# Mutational analysis of a minibinder against a Taphrinales thioredoxin peroxidase

The target was a thioredoxin peroxidase from Taphrinales, a member of an enzyme family that reduces peroxides.

Target sequence: MSVEVGKPFPNTTFNYVSYVPESESLTSCGRPGPLDTAKEWSDKTVVLVGVPGAFTPTCQANHIPAFLAKMGDLKAKADVVAIVSANDPFVMSAWGKANGIKDEILMLCDPNLKWGKQTGYDLDLSSFGIGQRLTRFGMIIKNGTVVYAEKEPNPSAQPTVSSAENLLSKL

Starting binder, an 80-residue helical miniprotein: SRRVERVMDEALRVAKRVTGEEDKKKIEGALYVIYNVLESGSKRMARTLIRQMRNLLPQLLPENRSVLERLIDMVKRFFA

The site on the target consisted mostly of loops, containing P52, T56, G120, L125, S127, F128, I130 and the stretch from P153 to A157. It also included a strand segment, D122 to D124, and the helical residue P57. The binder approached it mainly through helix 2, with support from helices 1 and 3.

All structures and outcomes were computed, and none was checked by experiment. In each round, a script mutated the parent sequence, meaning the most favorable binder up to that point, and the variant was compared with that parent.

## Round 1. Q59K and L71I

The pair Q59K and L71I was predicted to be neutral. In binder helix 3, glutamine and lysine at position 59 both only grazed target S127, while position 71 in helix 4 had no lasting target contact with either side chain. The added charge and altered branching apparently had little to act on. The parent sequence was retained.

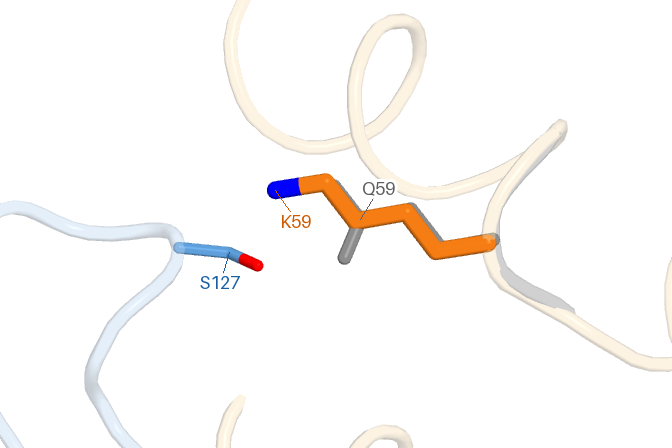
Q59K near target S127, with the old side chain in gray, the new one in orange and target residues in blue. In every panel, a dashed line is a polar contact in that particular model; only those that persist from model to model count as bonds in the text.

## Round 2. M74L

M74L was also predicted to be neutral. It exchanged one hydrophobic side chain for another in binder helix 4, and neither engaged the target consistently. The mutation was not kept.

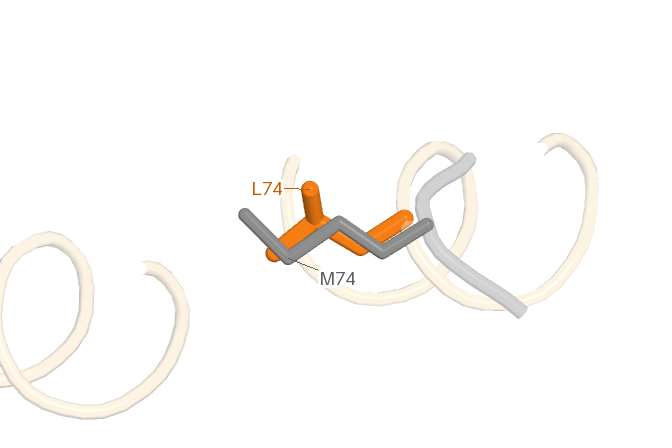
M74L, with no target residue near enough to be drawn.

## Round 3. Y35N

Y35N, in binder helix 2, was predicted to be beneficial. The tyrosine had rested against target S156 and A157. Asparagine kept the S156 contact and formed hydrogen bonds to target N154 and S156, while binder Y32 gained contact with target L123. A compact amide, able both to donate and to accept hydrogen bonds, probably suited this polar loop better than a large ring. The variant became the parent sequence.

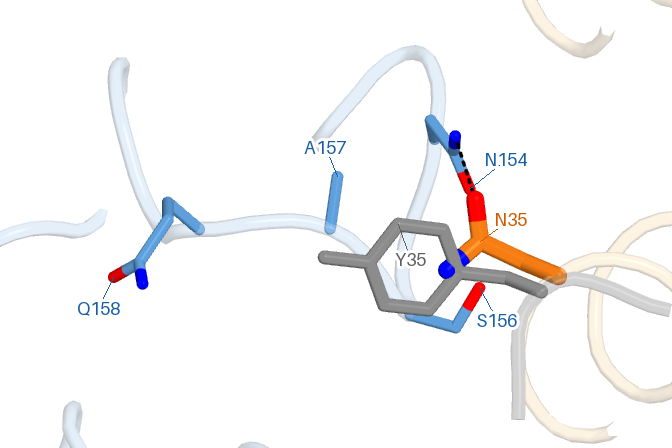
Y35N beside target N154, S156, A157 and Q158.

## Round 4. L12M and N36L

Together, L12M and N36L were predicted to be helpful. In binder helix 1, L12 had lain against target N154, and the longer methionine also reached P153. In helix 2, N36 had only brushed target S156, whereas leucine settled against P57. Each mutation brought a nonpolar side chain to a proline ring, a plausible source of the gain, although their contributions could not be separated. Both were carried forward.

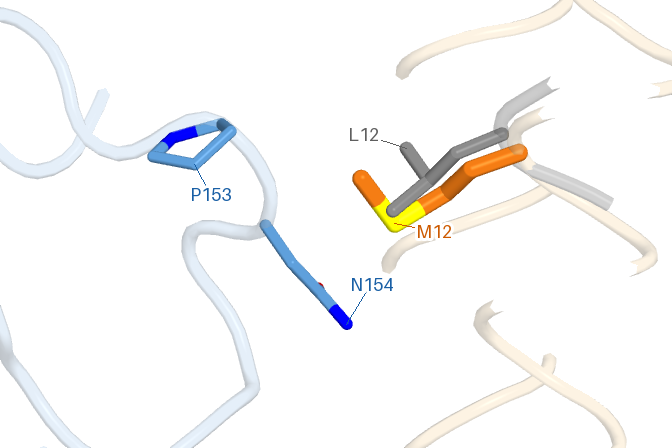
L12M beside target P153 and N154.

## Round 5. Q52E

The prediction for Q52E was deleterious. Glutamine and glutamate at this position in binder helix 3 both lay against target F128, so the contacts did not explain the decline. Because the two are similar in shape, the cost may have come from placing a negative charge beside a hydrophobic aromatic ring. Q52 was retained.

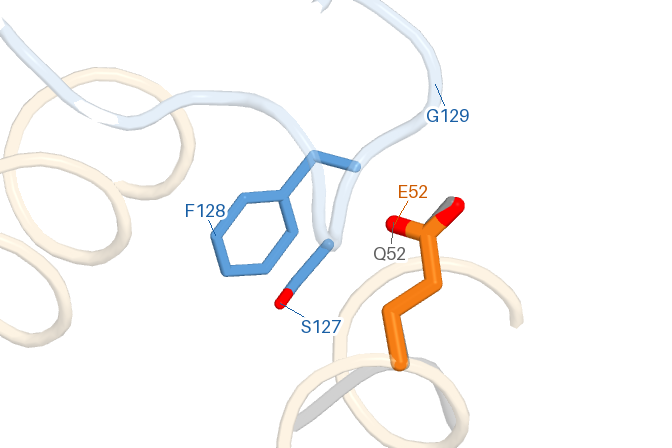
Q52E near target S127, F128 and G129.

## Round 6. Y32N

Y32N was predicted to be severely deleterious. From binder helix 2, the tyrosine had contacted target P52, L123, L125, P155 and S156, bridging separate segments of the site. With asparagine, the binder could no longer be placed reliably on the target. A short polar side chain presumably could not cover this largely nonpolar surface, and the variant was discarded.

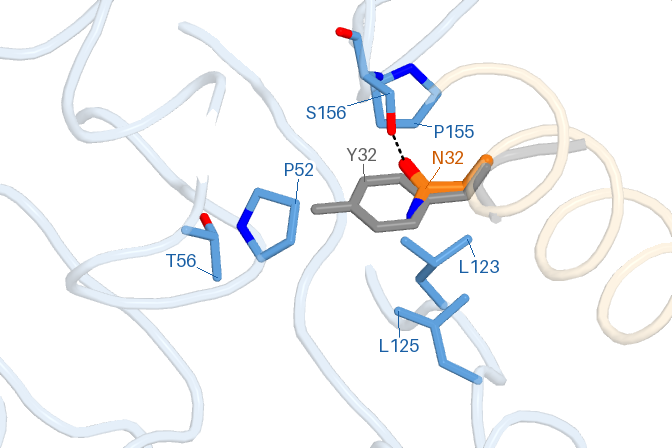
Y32N among target P52, T56, L123, L125, P155 and S156.

## Round 7. M8Y and L49W

Combining M8Y with L49W was predicted to be very harmful. In binder helix 1, M8 had been at the fringe of target N154, and tyrosine contacted that residue and hydrogen-bonded to it. In helix 3, tryptophan met target F128, as leucine had. Elsewhere, however, binder M12, A30 and N35 lost their packing against target N154, F128 and S156, respectively. One or both of the larger rings may have displaced established contacts, outweighing the new bond. Neither mutation was adopted.

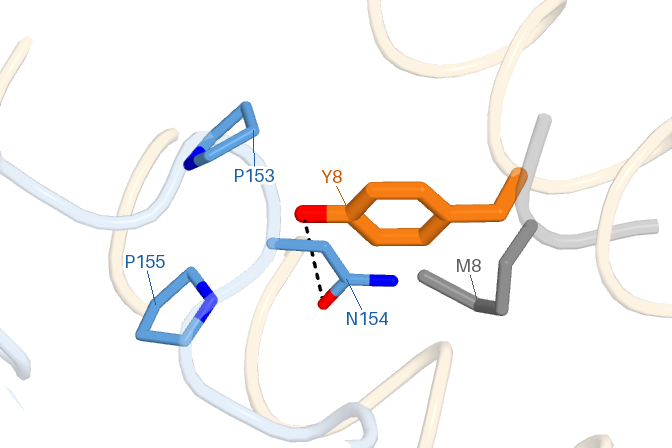
M8Y beside target P153, N154 and P155.

## Round 8. L31E

L31E was predicted to be harmless, with no clear gain. Both side chains at this position in binder helix 2 made only glancing contact with target S156. The position was probably peripheral enough to accommodate a charge. The parent sequence kept L31.

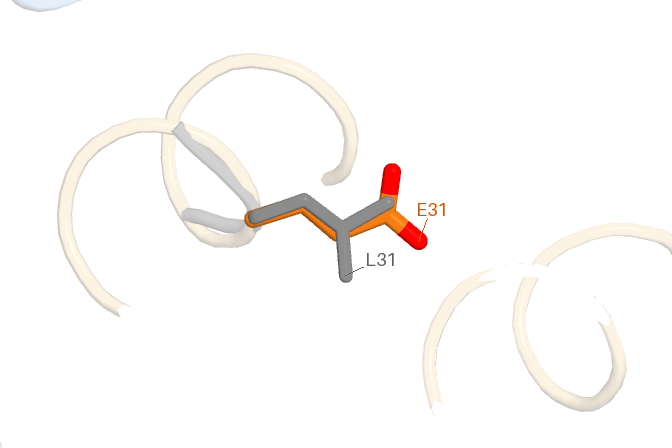
L31E, with no target residue within drawing range.

## Round 9. G29D and N35D

G29D and N35D, both in binder helix 2, were jointly predicted to be strongly deleterious. G29 had made light contact with target L123, D124, L125 and F128, and N35 had hydrogen-bonded to target N154 and S156. The variant gave no dependable binding geometry. Aspartate at 29 could have crowded the interface and repelled target D124, while aspartate at 35 lacked the amide's hydrogen-bond donor. Either might have been responsible, and both were rejected.

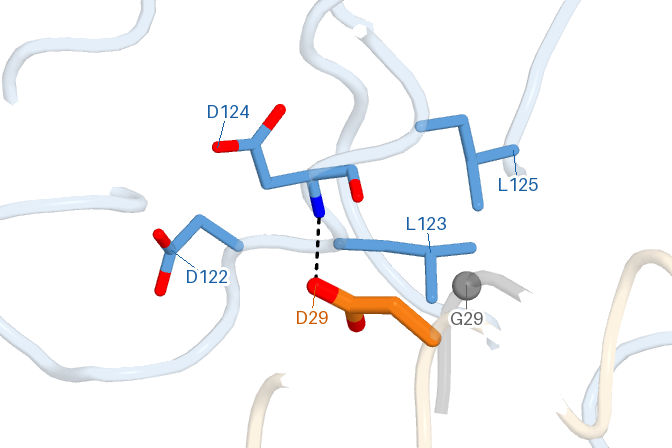
G29D facing target D122, L123, D124 and L125.

## Round 10. K25H and M53W

A large harmful effect was predicted for K25H with M53W. K25, in binder helix 2, had formed a salt bridge with target D122, and M53, in helix 3, had started out against target F128. The mutant's position on the target was too uncertain for contacts to be assigned. Histidine is shorter than lysine and mostly uncharged, and tryptophan may have been too bulky beside F128, but neither explanation was tested alone. The parent sequence was unchanged.

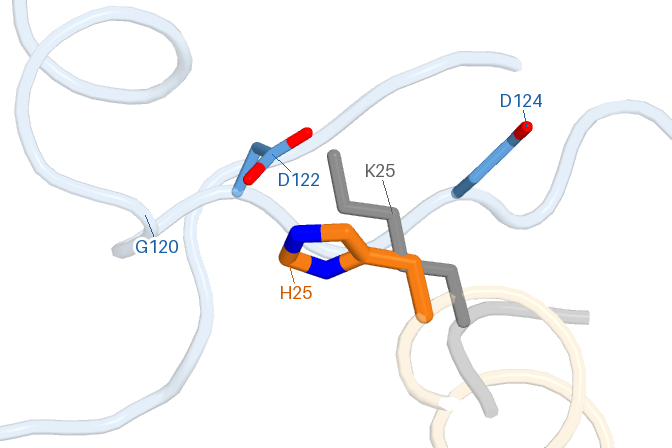
K25H near target G120, D122 and D124.

## Round 11. Y32V and L36M

Y32V with L36M, both in binder helix 2, was predicted to be highly deleterious. Valine still contacted target L123, L125 and P155, with a backbone hydrogen bond to S156, but lost the tyrosine's packing against P52 and S156. Methionine preserved the leucine's contact with target P57. Binder N35 also lost its hydrogen bond to target S156. The contacts pointed toward valine being too small, although L36M could not be excluded as a cause. The pair was dropped.

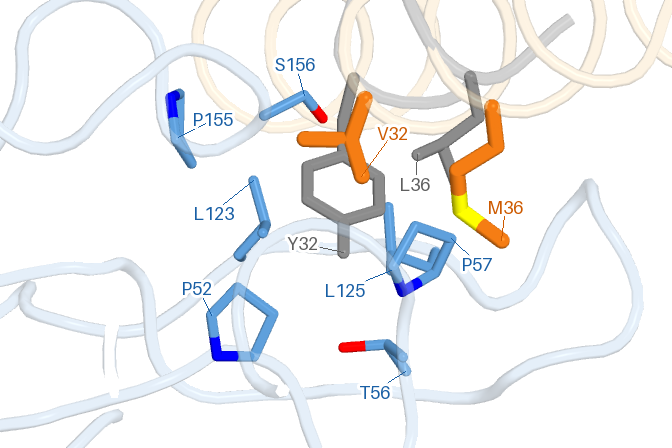
Y32V and L36M with target P52, T56, P57, L123, L125, P155 and S156.

## Round 12. Y32V and N35H

Paired with N35H, Y32V was predicted to be harmful. Of the tyrosine's target partners, valine retained only P155. Histidine kept the asparagine's hydrogen bonds to target N154 and S156 and additionally reached A157. With the polar contacts preserved, lost coverage at binder position 32 seemed the likelier cause, though it was not isolated. Neither mutation was carried forward.

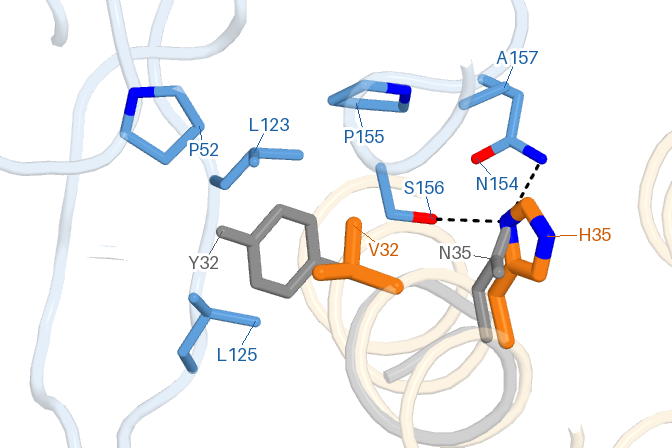
Y32V and N35H with target P52, L123, L125 and N154 to A157.

## Round 13. V33M and Q59K

The combination of V33M and Q59K was predicted to be beneficial. In binder helix 2, V33 had contacted target F128, and the longer, flexible methionine extended to I130 as well. Binder N35 gained a hydrogen bond to the backbone of target S156. Position 59 had no persistent target contact before or after, and Q59K had been part of the neutral pair in round 1. Wider hydrophobic coverage by M33 was therefore the more plausible explanation, although V33M was not tested alone. Both mutations entered the parent sequence.

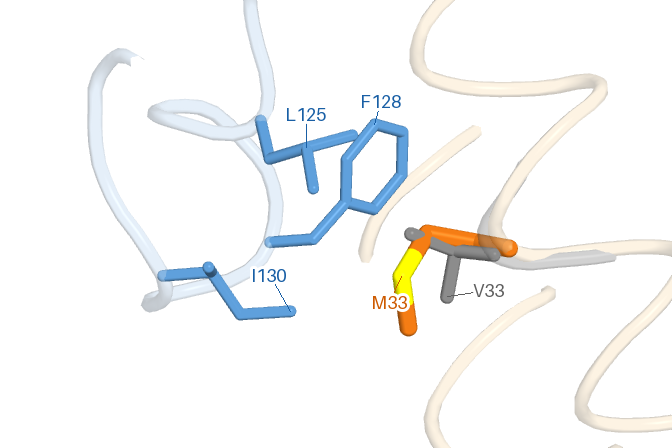
V33M beside target L125, F128 and I130.

## Round 14. K25Y and Q52N

K25Y and Q52N together were predicted to be markedly deleterious. Binder K25 had combined its salt bridge to target D122 with hydrogen bonds to the backbone of G120 and D122. Tyrosine hydrogen-bonded to D122 and lay along D122 to D124, but could not pair charges. Binder N52 stayed against target F128, and binder M33 gained contact with target L125, while binder N35 lost its bond to the S156 backbone. The added packing may not have compensated for the lost polar interactions, and shortening position 52 could also have contributed. The variant was set aside.

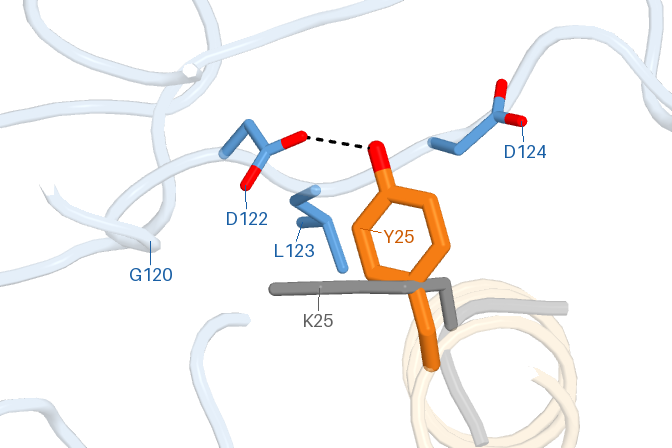
K25Y near target G120, D122, L123 and D124.

## Round 15. M33V and L36P

Reverting M33V while introducing L36P was predicted to be deleterious. Valine retained target F128 but gave up I130. Binder L36 had contacted target P57 and S156, whereas proline only skimmed S156. Neighboring binder N35 lost its hydrogen bond to target N154 and its packing against S156. Both mutations reduced nonpolar coverage, and proline, which lacks a backbone NH, may also have distorted helix 2. M33 and L36 were retained.

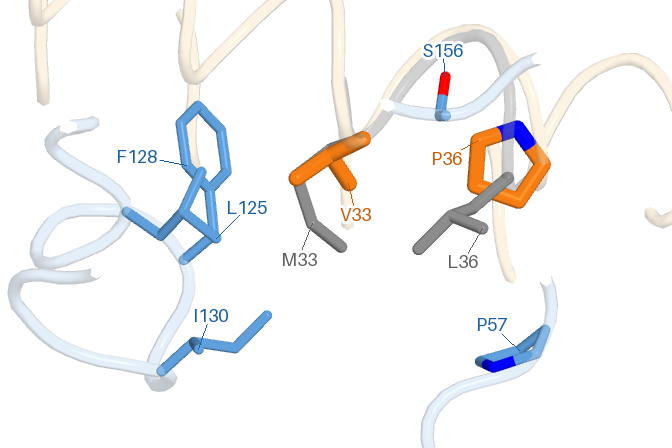
M33V and L36P with target P57, L125, F128, I130 and S156.

## Round 16. K25S and L31A

K25S with L31A was predicted to be neutral overall. Serine at binder position 25 gave up the salt bridge but hydrogen-bonded to target D122 and to the backbone of D124, and the adjacent binder K26 formed a new salt bridge with D124. Alanine removed the faint contact of binder L31 with target S156. Binder Y32 and N35 lost backbone-mediated bonds to S156, and binder L36 lost target P57. Gains along the acidic strand appeared to offset these losses, suggesting that the original salt bridge was replaceable. The parent sequence remained in place.

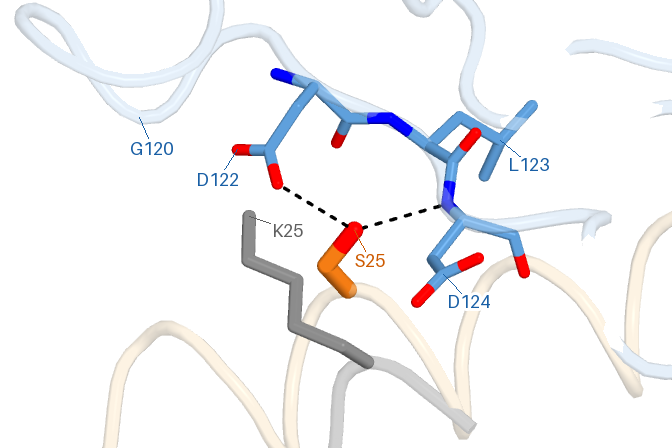
K25S near target G120, D122, L123 and D124.

## Round 17. K25Y and L36Y

The double mutation K25Y and L36Y was predicted to be severely harmful. Tyrosine at binder position 25 made only fleeting contact with target G120, D122 and D124, leaving the lysine's salt bridge and hydrogen bonds unreplaced. Tyrosine at 36 kept target P57 but lost S156. As in round 14, a ring at 25 may have suited the acidic strand poorly, but the second mutation again prevented a firm attribution. Both were discarded.

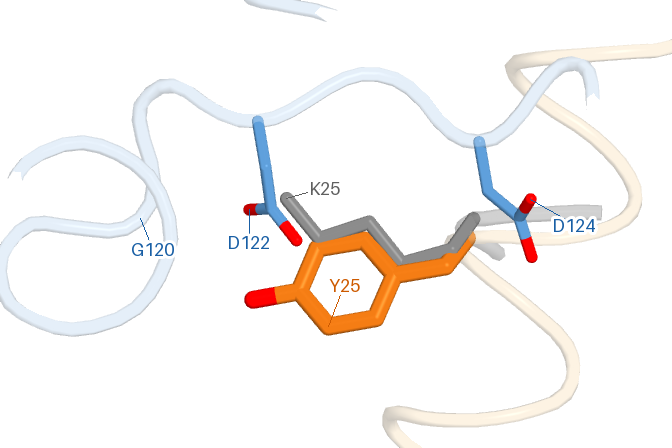
K25Y near target G120, D122 and D124.

## Round 18. E28A

E28A, in binder helix 2, was predicted to be harmful. Glutamate in the parent sequence and alanine in the variant both had only marginal contact with target L123, so direct contacts did not account for the result. Binder N35 lost a hydrogen bond to target S156, which suggested an indirect effect on how the helix was seated. E28 was kept.

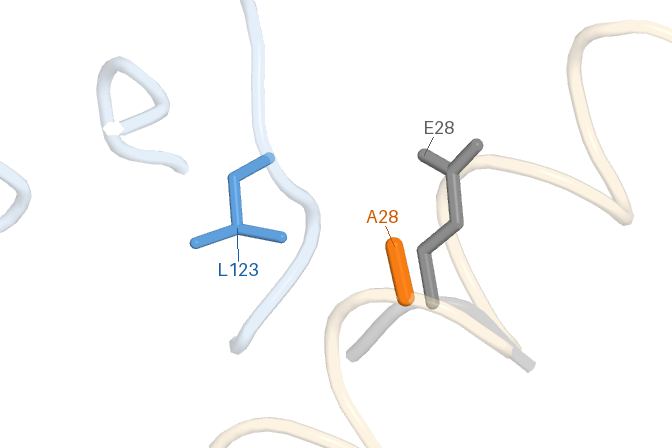
E28A beside target L123.

## Final design and interface preferences

The best design was the variant from round 13, carrying L12M, V33M, Y35N, N36L and Q59K. It was predicted to be a large improvement over the starting binder, and its interface was modelled with confidence.

Final sequence: SRRVERVMDEAMRVAKRVTGEEDKKKIEGALYMINLVLESGSKRMARTLIRQMRNLLPKLLPENRSVLERLIDMVKRFFA

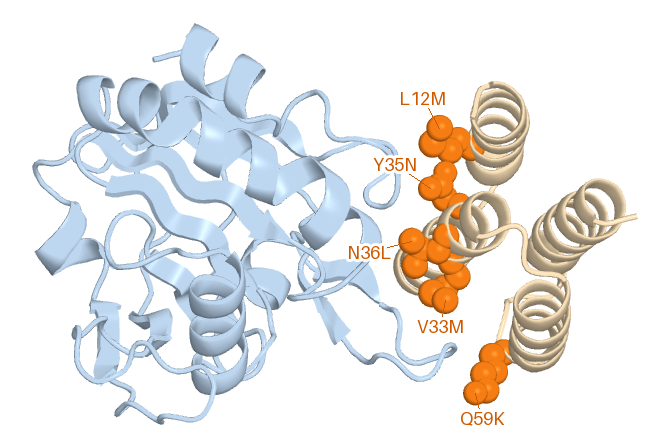
The final complex, with the target in pale blue, the binder in pale orange and side chains that differ from the start as orange spheres.

The predictions favored an interface centered on binder helix 2, with a large aromatic residue, Y32, spanning target P52, L123, L125, P155 and S156. Beside it, they favored a compact amide at 35 to hydrogen-bond with target N154 and S156. Medium-sized nonpolar residues appeared in the beneficial pairs: M33 against target F128 and I130, L36 against target P57, and M12 against the loop around target N154. Binder A30, L49 and an uncharged Q52 completed the surface around target F128. The acidic target strand was best served by charge pairing and hydrogen bonds, supplied by binder K25 or, comparably in one variant, by S25 with K26.

The predictions disfavored smaller side chains at binder position 32, glutamate at 52 and alanine at 28. With less certainty, because these were tested only in pairs, they also argued against rings at 25, added aromatic bulk at 8, 36, 49 or 53, aspartate at 29 or 35, and proline within helix 2. The substitutions tried at the peripheral positions 31, 59, 71 and 74 appeared to be tolerated, with no predicted benefit that could be assigned to them.